Mutating a minibinder against a bacterial transcriptional activator domain-containing protein

The target is a bacterial transcriptional activator domain-containing protein from Acidobacteriota, possibly just one domain of it.

Target sequence: MVAAILRQVVGRESESQADNALVSAFRSQIVRALGEGRWRFADHFCDKLLAEEPRNLEAWLLKGHLAWRHFHDTQAALNCFQRVVILGGFESSNEYVARARNSLAQLLEQLS

Starting binder: MSNKSERELYVEGAVNMVKILKEQFGYSIEEAAKAVIEAFKKTDGDAVVPMAKDVKEEAARRLSQ

Structure prediction before any mutation:
Amino acid sequence: MVAAILRQVVGRESESQADNALVSAFRSQIVRALGEGRWRFADHFCDKLLAEEPRNLEAWLLKGHLAWRHFHDTQAALNCFQRVVILGGFESSNEYVARARNSLAQLLEQLS
Amino acid sequence: MSNKSERELYVEGAVNMVKILKEQFGYSIEEAAKAVIEAFKKTDGDAVVPMAKDVKEEAARRLSQ
């Protein structure tokens, strides 16, 4: 009994540890893509990162900026920035939430 | 310059992921390739299936010593 319990604990990595490694690798690919001006690659890897961390505010904010500045898709940009505010909380002092609110205000003024 | 297909660019991106997992997180090539293919499937669905063999073969070619 003790040996079986120890083997169960010792002999298997947790899925969250594997997910952290994948997230780190996706983040590295995003940074590289941005530095090379590969906006579609950065967006695709953001999607993969968000499949592992759906509440990642930085990734949502980045997708919003890519959509706005590089894909010229104002609906997608609005949706991404709204997602940041929803996930982070309206009253949050979080840096990414504040930037999303500012971007939303600019976008809505531009559309008017 | 050579005309890389979208398939070739996809496989190269996946192999770069395998390299990161192997070099920075201690995965074997086989473990890393499996993890990358499964992760890509979450967003790309069955589109990854015909490319999985190429990813495994290219990772083995580039990363084996």

Every structure and every mutation's effect here is a computed prediction, not a measurement.

Round 1. F25H. Binder F25, on helix 1, rests against target A21 and S24. The variant's predicted grip on the target is tighter than before. H25 keeps the A21 contact and gives up S24. A smaller, more polar ring may suit this edge of the interface, though the contacts alone do not explain the gain. F25H is carried forward as the incumbent.

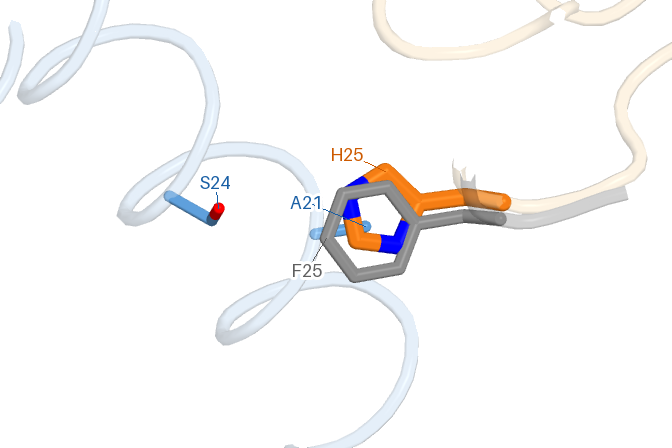
F25H beside target A21 and S24, with the old side chain gray, the new one orange and target residues blue. The close-ups each come from a single predicted structure, whose polar contacts are dashed; a bond that most other predictions lack is treated as absent in the text.

Round 2. D44G. Binder D44, on helix 2, forms a salt bridge with target K48. Relative to the incumbent, the mutation sharply reduces predicted binding. The variant has no reliable placement on the target. Glycine removes the charge that pairs with the lysine and may also loosen the helix. D44 stays.

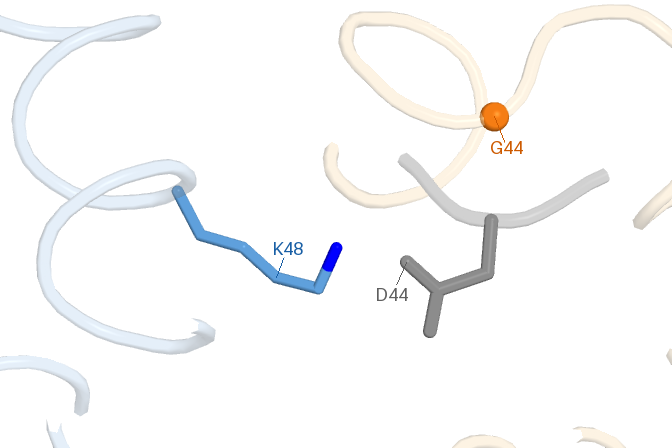
D44G with target K48.

Round 3. A39L. Binder A39, on helix 2, sits against target L22 and F26. Predicted binding verdict: much worsened. No dependable complex emerges. Leucine matches the hydrophobic character of this patch, so the likely problem is room: the helix may lie too close to the target for a longer side chain. The incumbent stands.

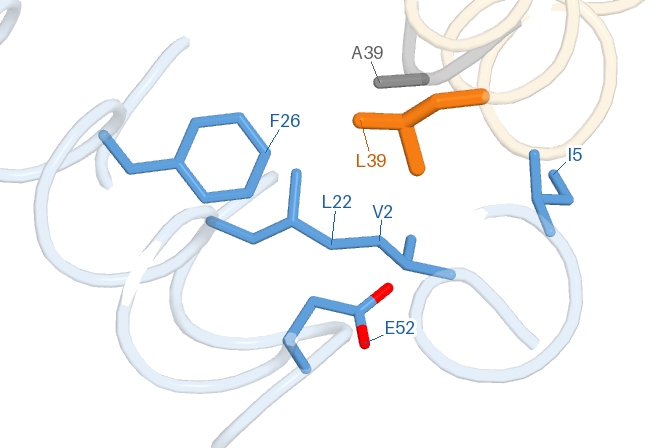
A39L with target V2, I5, L22, F26 and E52.

Round 4. A39R. The same binder alanine, touching target L22 and F26, becomes arginine. The modelled grip is far looser than the incumbent's, and the binder's position becomes uncertain. Arginine probably crowds the site as leucine does, while also bringing a charge to a nonpolar surface. A39 is retained.

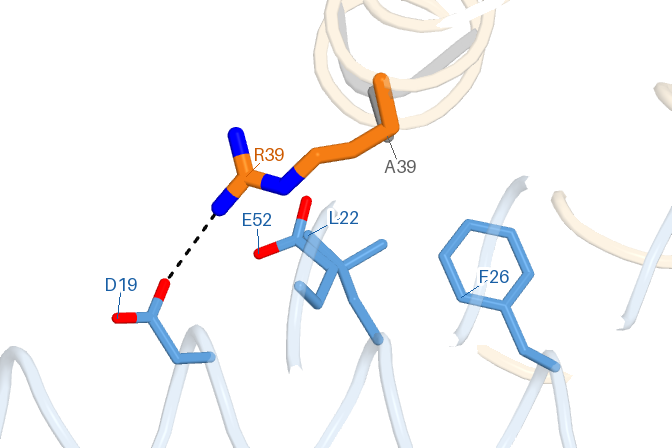
A39R with target D19, L22, F26 and E52.

Round 5. M17R. Binder M17, on helix 1, lies across target A25, F26, Q29 and F45. The mutation is expected to cut binding severely. No trustworthy arrangement of the two chains is found. A long, charged side chain plausibly cannot fit or stay hydrated among these mostly nonpolar residues. The mutation is dropped.

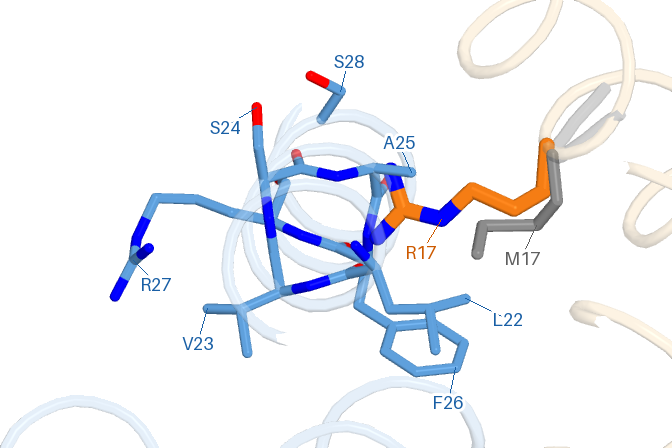
M17R, laid onto the incumbent's pose, with target residues L22 through S28.

Round 6. D44E. The binder aspartate that pairs with target K48 is lengthened by one carbon. The computed verdict on binding: steady. E44 keeps the salt bridge and also leans on K48. Elsewhere, binder Y10 picks up target F41 and H44, while binder M17 loses target F45 and binder T43 loses target D47. Set beside D44G, this suggests that the negative charge matters more than its exact reach. The incumbent keeps D44.

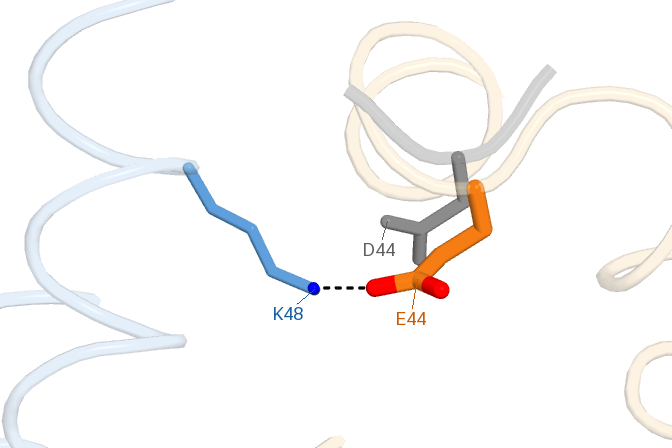
D44E with target K48.

Round 7. F40G. Binder F40, on helix 2, nestles against target F26, F45 and K48. The predicted hold on the target is far weaker than before. The variant cannot be placed with confidence. Removing the ring likely leaves a cavity beside the target's phenylalanines, and glycine may weaken the helix as well. F40 stays.

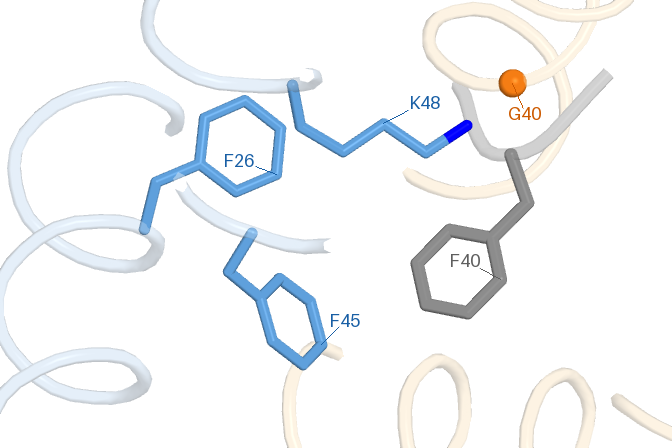
F40G with target F26, F45 and K48.

Round 8. T43E. Binder T43, on helix 2, touches target D47 and K48 and hydrogen-bonds to K48. The change greatly reduces modelled binding. E43 still touches D47, now placing one negative charge near another, and its K48 contacts are gone. Binder I20 gains target Q29 and binder Y27 gains target A21, but repulsion and the lost hydrogen bond probably outweigh these. The incumbent is unchanged.

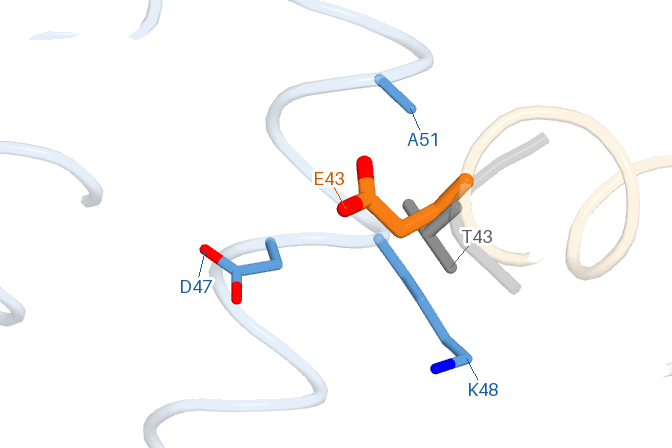
T43E with target D47, K48 and A51.

Round 9. M17Y. Tyrosine replaces the binder methionine that contacts target A25, F26, Q29 and F45. Binding verdict, as predicted: much worsened. No convincing bound structure results. Aromatic neighbours might seem to invite another ring, but tyrosine is wider and stiffer than methionine. Together with M17R, this points to limited space. M17 remains.

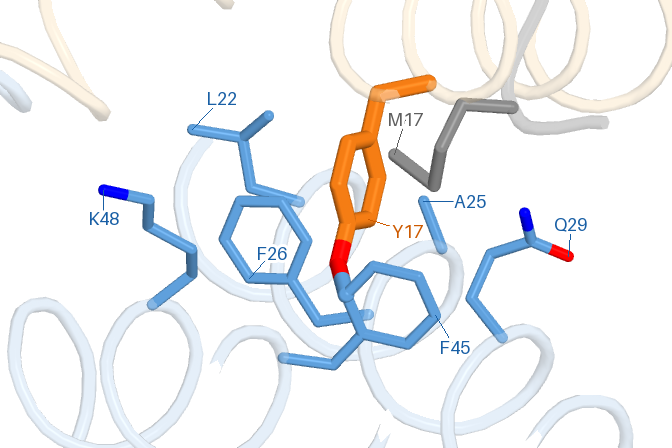
M17Y with target L22, A25, F26, Q29, F45 and K48.

Round 10. H25N. Binder H25 touches target A21. The variant's computed grip is looser than the incumbent's. N25 still reaches A21, while binder N16 gains target Q29 and binder M17 loses target F45. The local contacts do not account for the drop. Since histidine fares better than both phenylalanine and asparagine, the position may favor a ring with some polarity. H25 is kept.

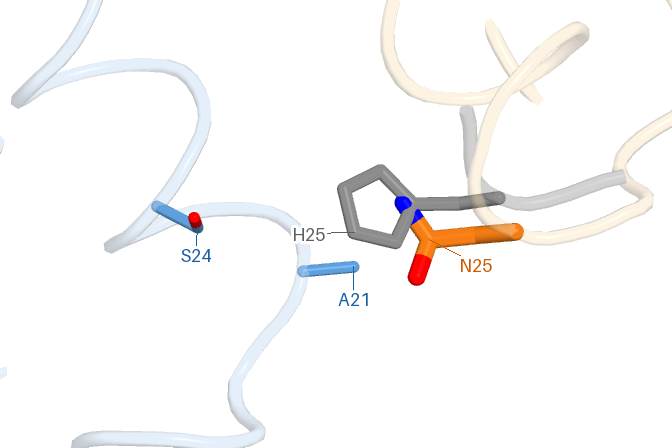
H25N with target A21 and S24.

Round 11. A35Y. Binder A35, on helix 2, only grazes target L22. The mutation lowers predicted binding by a large margin. Y35 lies against target A18 instead, while binder L21 gains target L22 and binder T43 loses target D47. The bulky ring may shift how helix 2 sits, although these contact changes are modest for so large a loss. The incumbent stands.

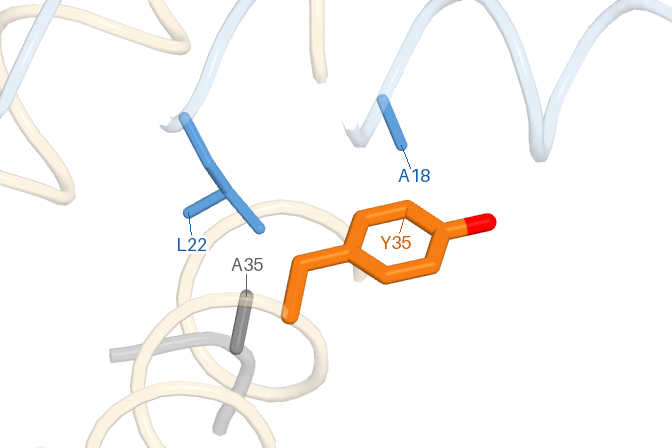
A35Y with target A18 and L22.

Round 12. E12A. Binder E12, on helix 1, forms a salt bridge with R38 in a target loop. The modelled verdict on binding: steady. A12 makes no lasting contact with the target. The bridge therefore appears dispensable, perhaps because water competes well for charges next to a loop. With nothing gained, E12 stays.

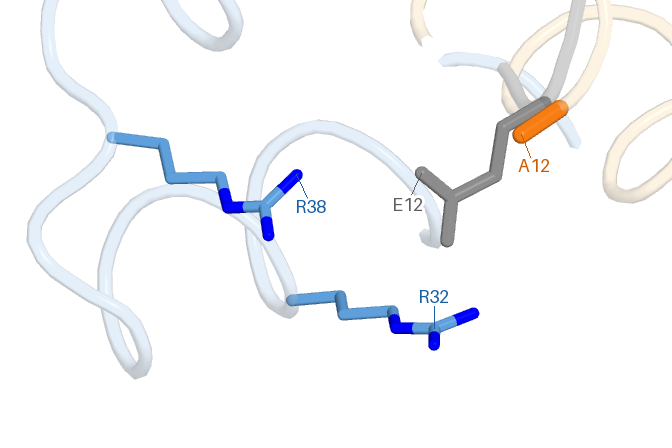
E12A with target R32 and R38.

Round 13. N16L. Binder N16, on helix 1, brushes target Q29 and R32. The expected grip is far looser than before. L16 touches the same residues just as lightly, while binder L21 gains target L22 and binder K42 gains target A51. These contacts do not explain the loss. One possibility is that leucine, unable to hydrogen-bond through its side chain, suits these polar neighbours poorly. N16 is retained.

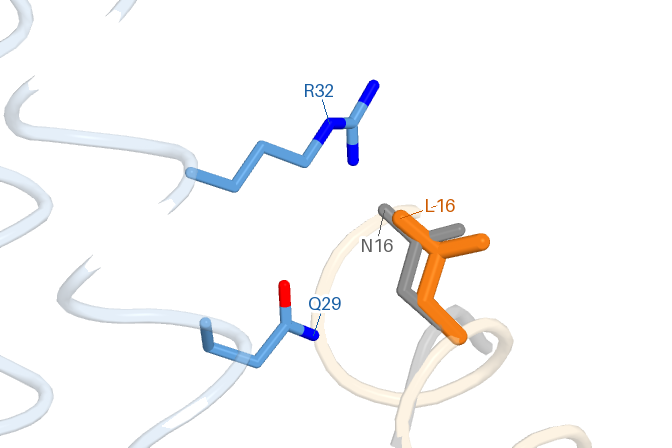
N16L with target Q29 and R32.

Round 14. M17A. Binder M17, against target A25, F26, Q29 and F45, is cut back to a methyl group. This does essentially nothing to predicted binding. A17 touches only F26, but binder Y10 now rests on and hydrogen-bonds to target H44, and binder N16 hydrogen-bonds to target Q29. Those gains may offset the lost packing. Position 17 seems to tolerate shrinking much better than added bulk or charge. The incumbent keeps M17.

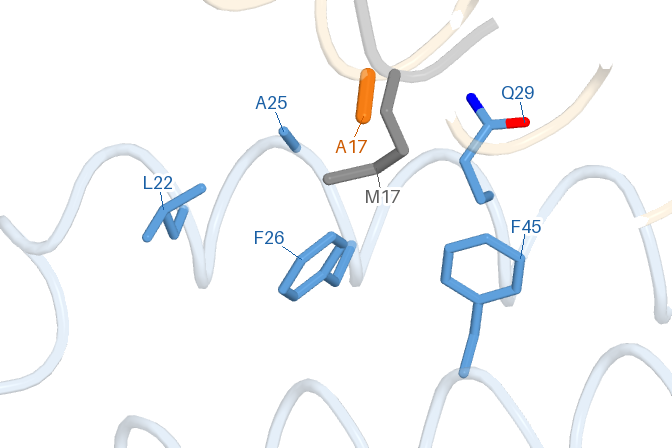
M17A with target L22, A25, F26, Q29 and F45.

Round 15. D44P. Proline replaces the binder aspartate that is salt-bridged to target K48. Computed binding verdict: much worsened. The variant finds no well-defined position on the target. Proline removes the charge and lacks the backbone NH that a helix uses for hydrogen bonding. Like glycine, it could harm both the charge pair and the helix, so the two effects cannot be separated. D44 stays.

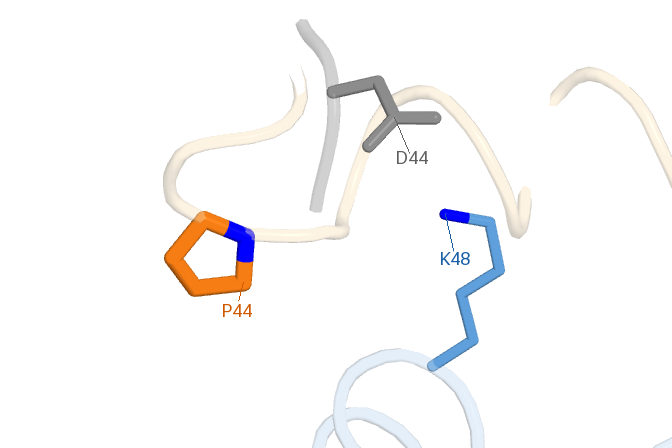
D44P, laid onto the incumbent's pose, with target K48.

Round 16. G13S. Binder G13, on helix 1, makes a backbone hydrogen bond to target Q29. The predicted grip is tighter than the incumbent's. S13 also hydrogen-bonds to Q29 and now fits against target Q29, F41 and F45. Binder Y10 gains target F41 and F45 and a hydrogen bond to target H44, while binder M17 loses target F45 and binder T43 loses target D47. Serine likely fills a small gap left by glycine and may steady the helix. G13S joins F25H in the new incumbent.

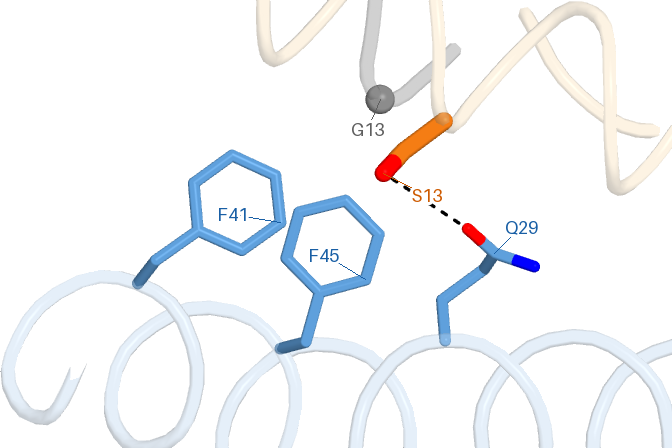
G13S with target Q29, F41 and F45.

Round 17. A39L, now with S13 present. Binder A39 still contacts target L22 and F26. Relative to the new incumbent, the mutation strongly reduces modelled binding. As in round 3, no credible complex forms. The change on helix 1 apparently opens no extra room here, which supports a size limit at position 39. A39 remains.

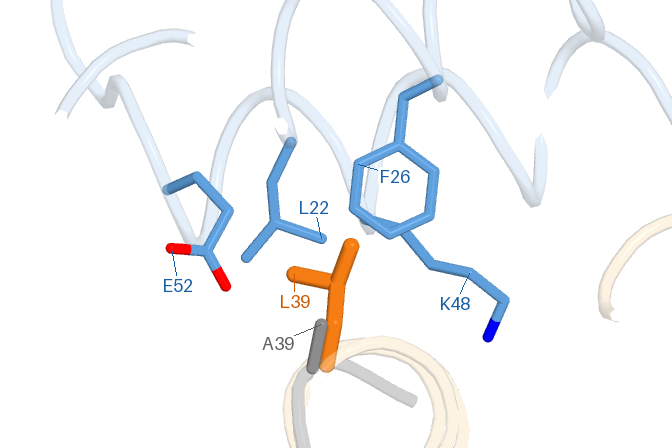
A39L, laid onto the incumbent's pose, with target L22, F26, K48 and E52.

Round 18. A35T. Binder A35 is in faint contact with target L22. The predicted verdict on binding: steady. T35 settles more fully against L22, without a clear benefit. Compared with A35Y, this suggests space for a small branched side chain but not a large ring. The incumbent keeps A35.

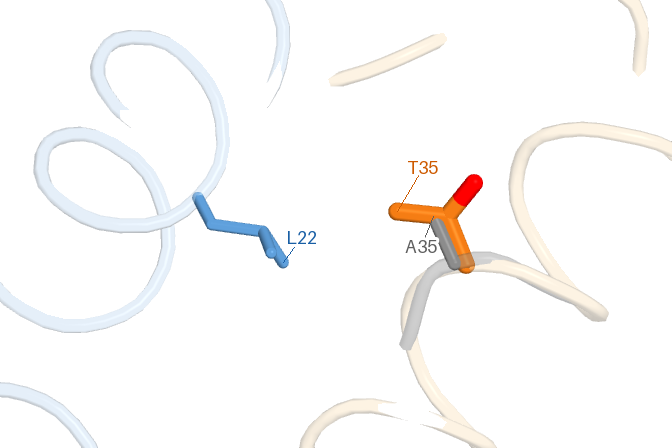
A35T with target L22.

Round 19. K42E. Binder K42, on helix 2, lies against target E52 and forms a salt bridge with it. The computed grip is far looser than before. E42 puts a negative charge near E52 and touches target V2. Binder Y27 gains target V10, and binder Y10 loses its hydrogen bond to target H44. Turning attraction into repulsion is the likely cause, and it may shift the binder as a whole. K42 stays.

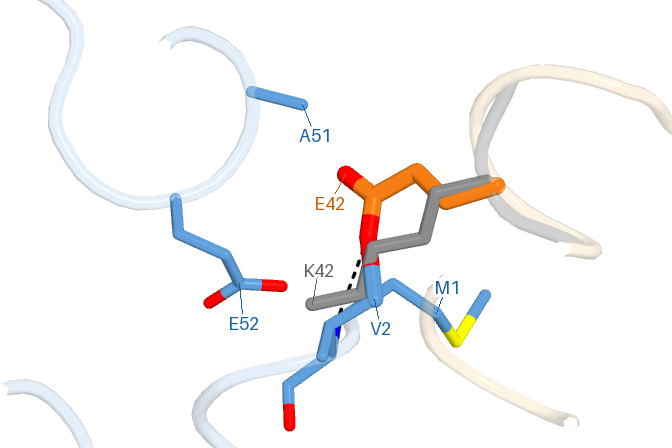
K42E with target M1, V2, A51 and E52, the earlier binder laid onto the new pose.

The best design overall is the round 16 incumbent, G13S+F25H. It is predicted to bind far better than the starting binder, and its interface is modelled with confidence.

Final binder: MSNKSERELYVESAVNMVKILKEQHGYSIEEAAKAVIEAFKKTDGDAVVPMAKDVKEEAARRLSQ

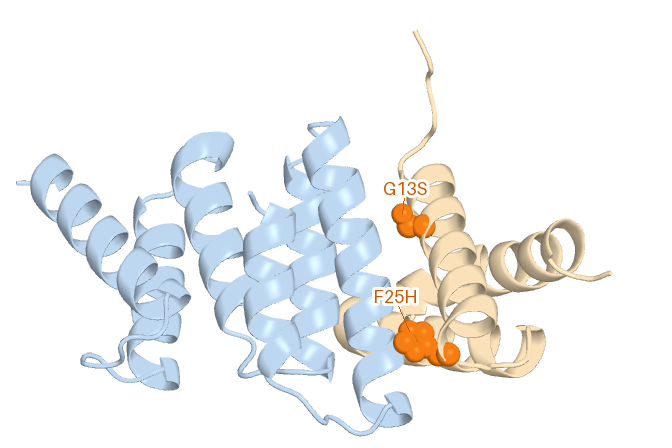
The whole final complex, with the target pale blue, the binder pale orange and the side chains that differ from the start as orange spheres.

The predictions favor a binder that covers the target's hydrophobic patch at L22, F26, F41 and F45 with side chains of closely matched size. On binder helix 2, that means an aromatic anchor at F40 and a small residue at A39, where leucine and arginine are both costly. Binder position 35 accepts alanine or threonine, but not tyrosine.

On binder helix 1, the predictions favor serine over glycine at position 13, facing target Q29, F41 and F45. Binder L9 and Y10 also meet this end of the patch, although neither is mutated here. Binder position 17 takes methionine or alanine, while arginine and tyrosine are best avoided. Asparagine is preferred to leucine at binder position 16, where it hydrogen-bonds to target Q29 in the final design. Histidine is the best residue tried at binder position 25, beside target A21. Binder E12 pairs with target R32 in the final design, but its earlier bridge to target R38 appears optional.

Along binder helix 2, the predictions also favor complementary polar groups: a positive K42 opposite target E52, a neutral, hydrogen-bonding T43 beside target D47 and K48, and aspartate or glutamate at position 44 opposite target K48. They disfavor acidic side chains facing target D47 or E52, glycine at binder position 40, and glycine or proline at binder position 44.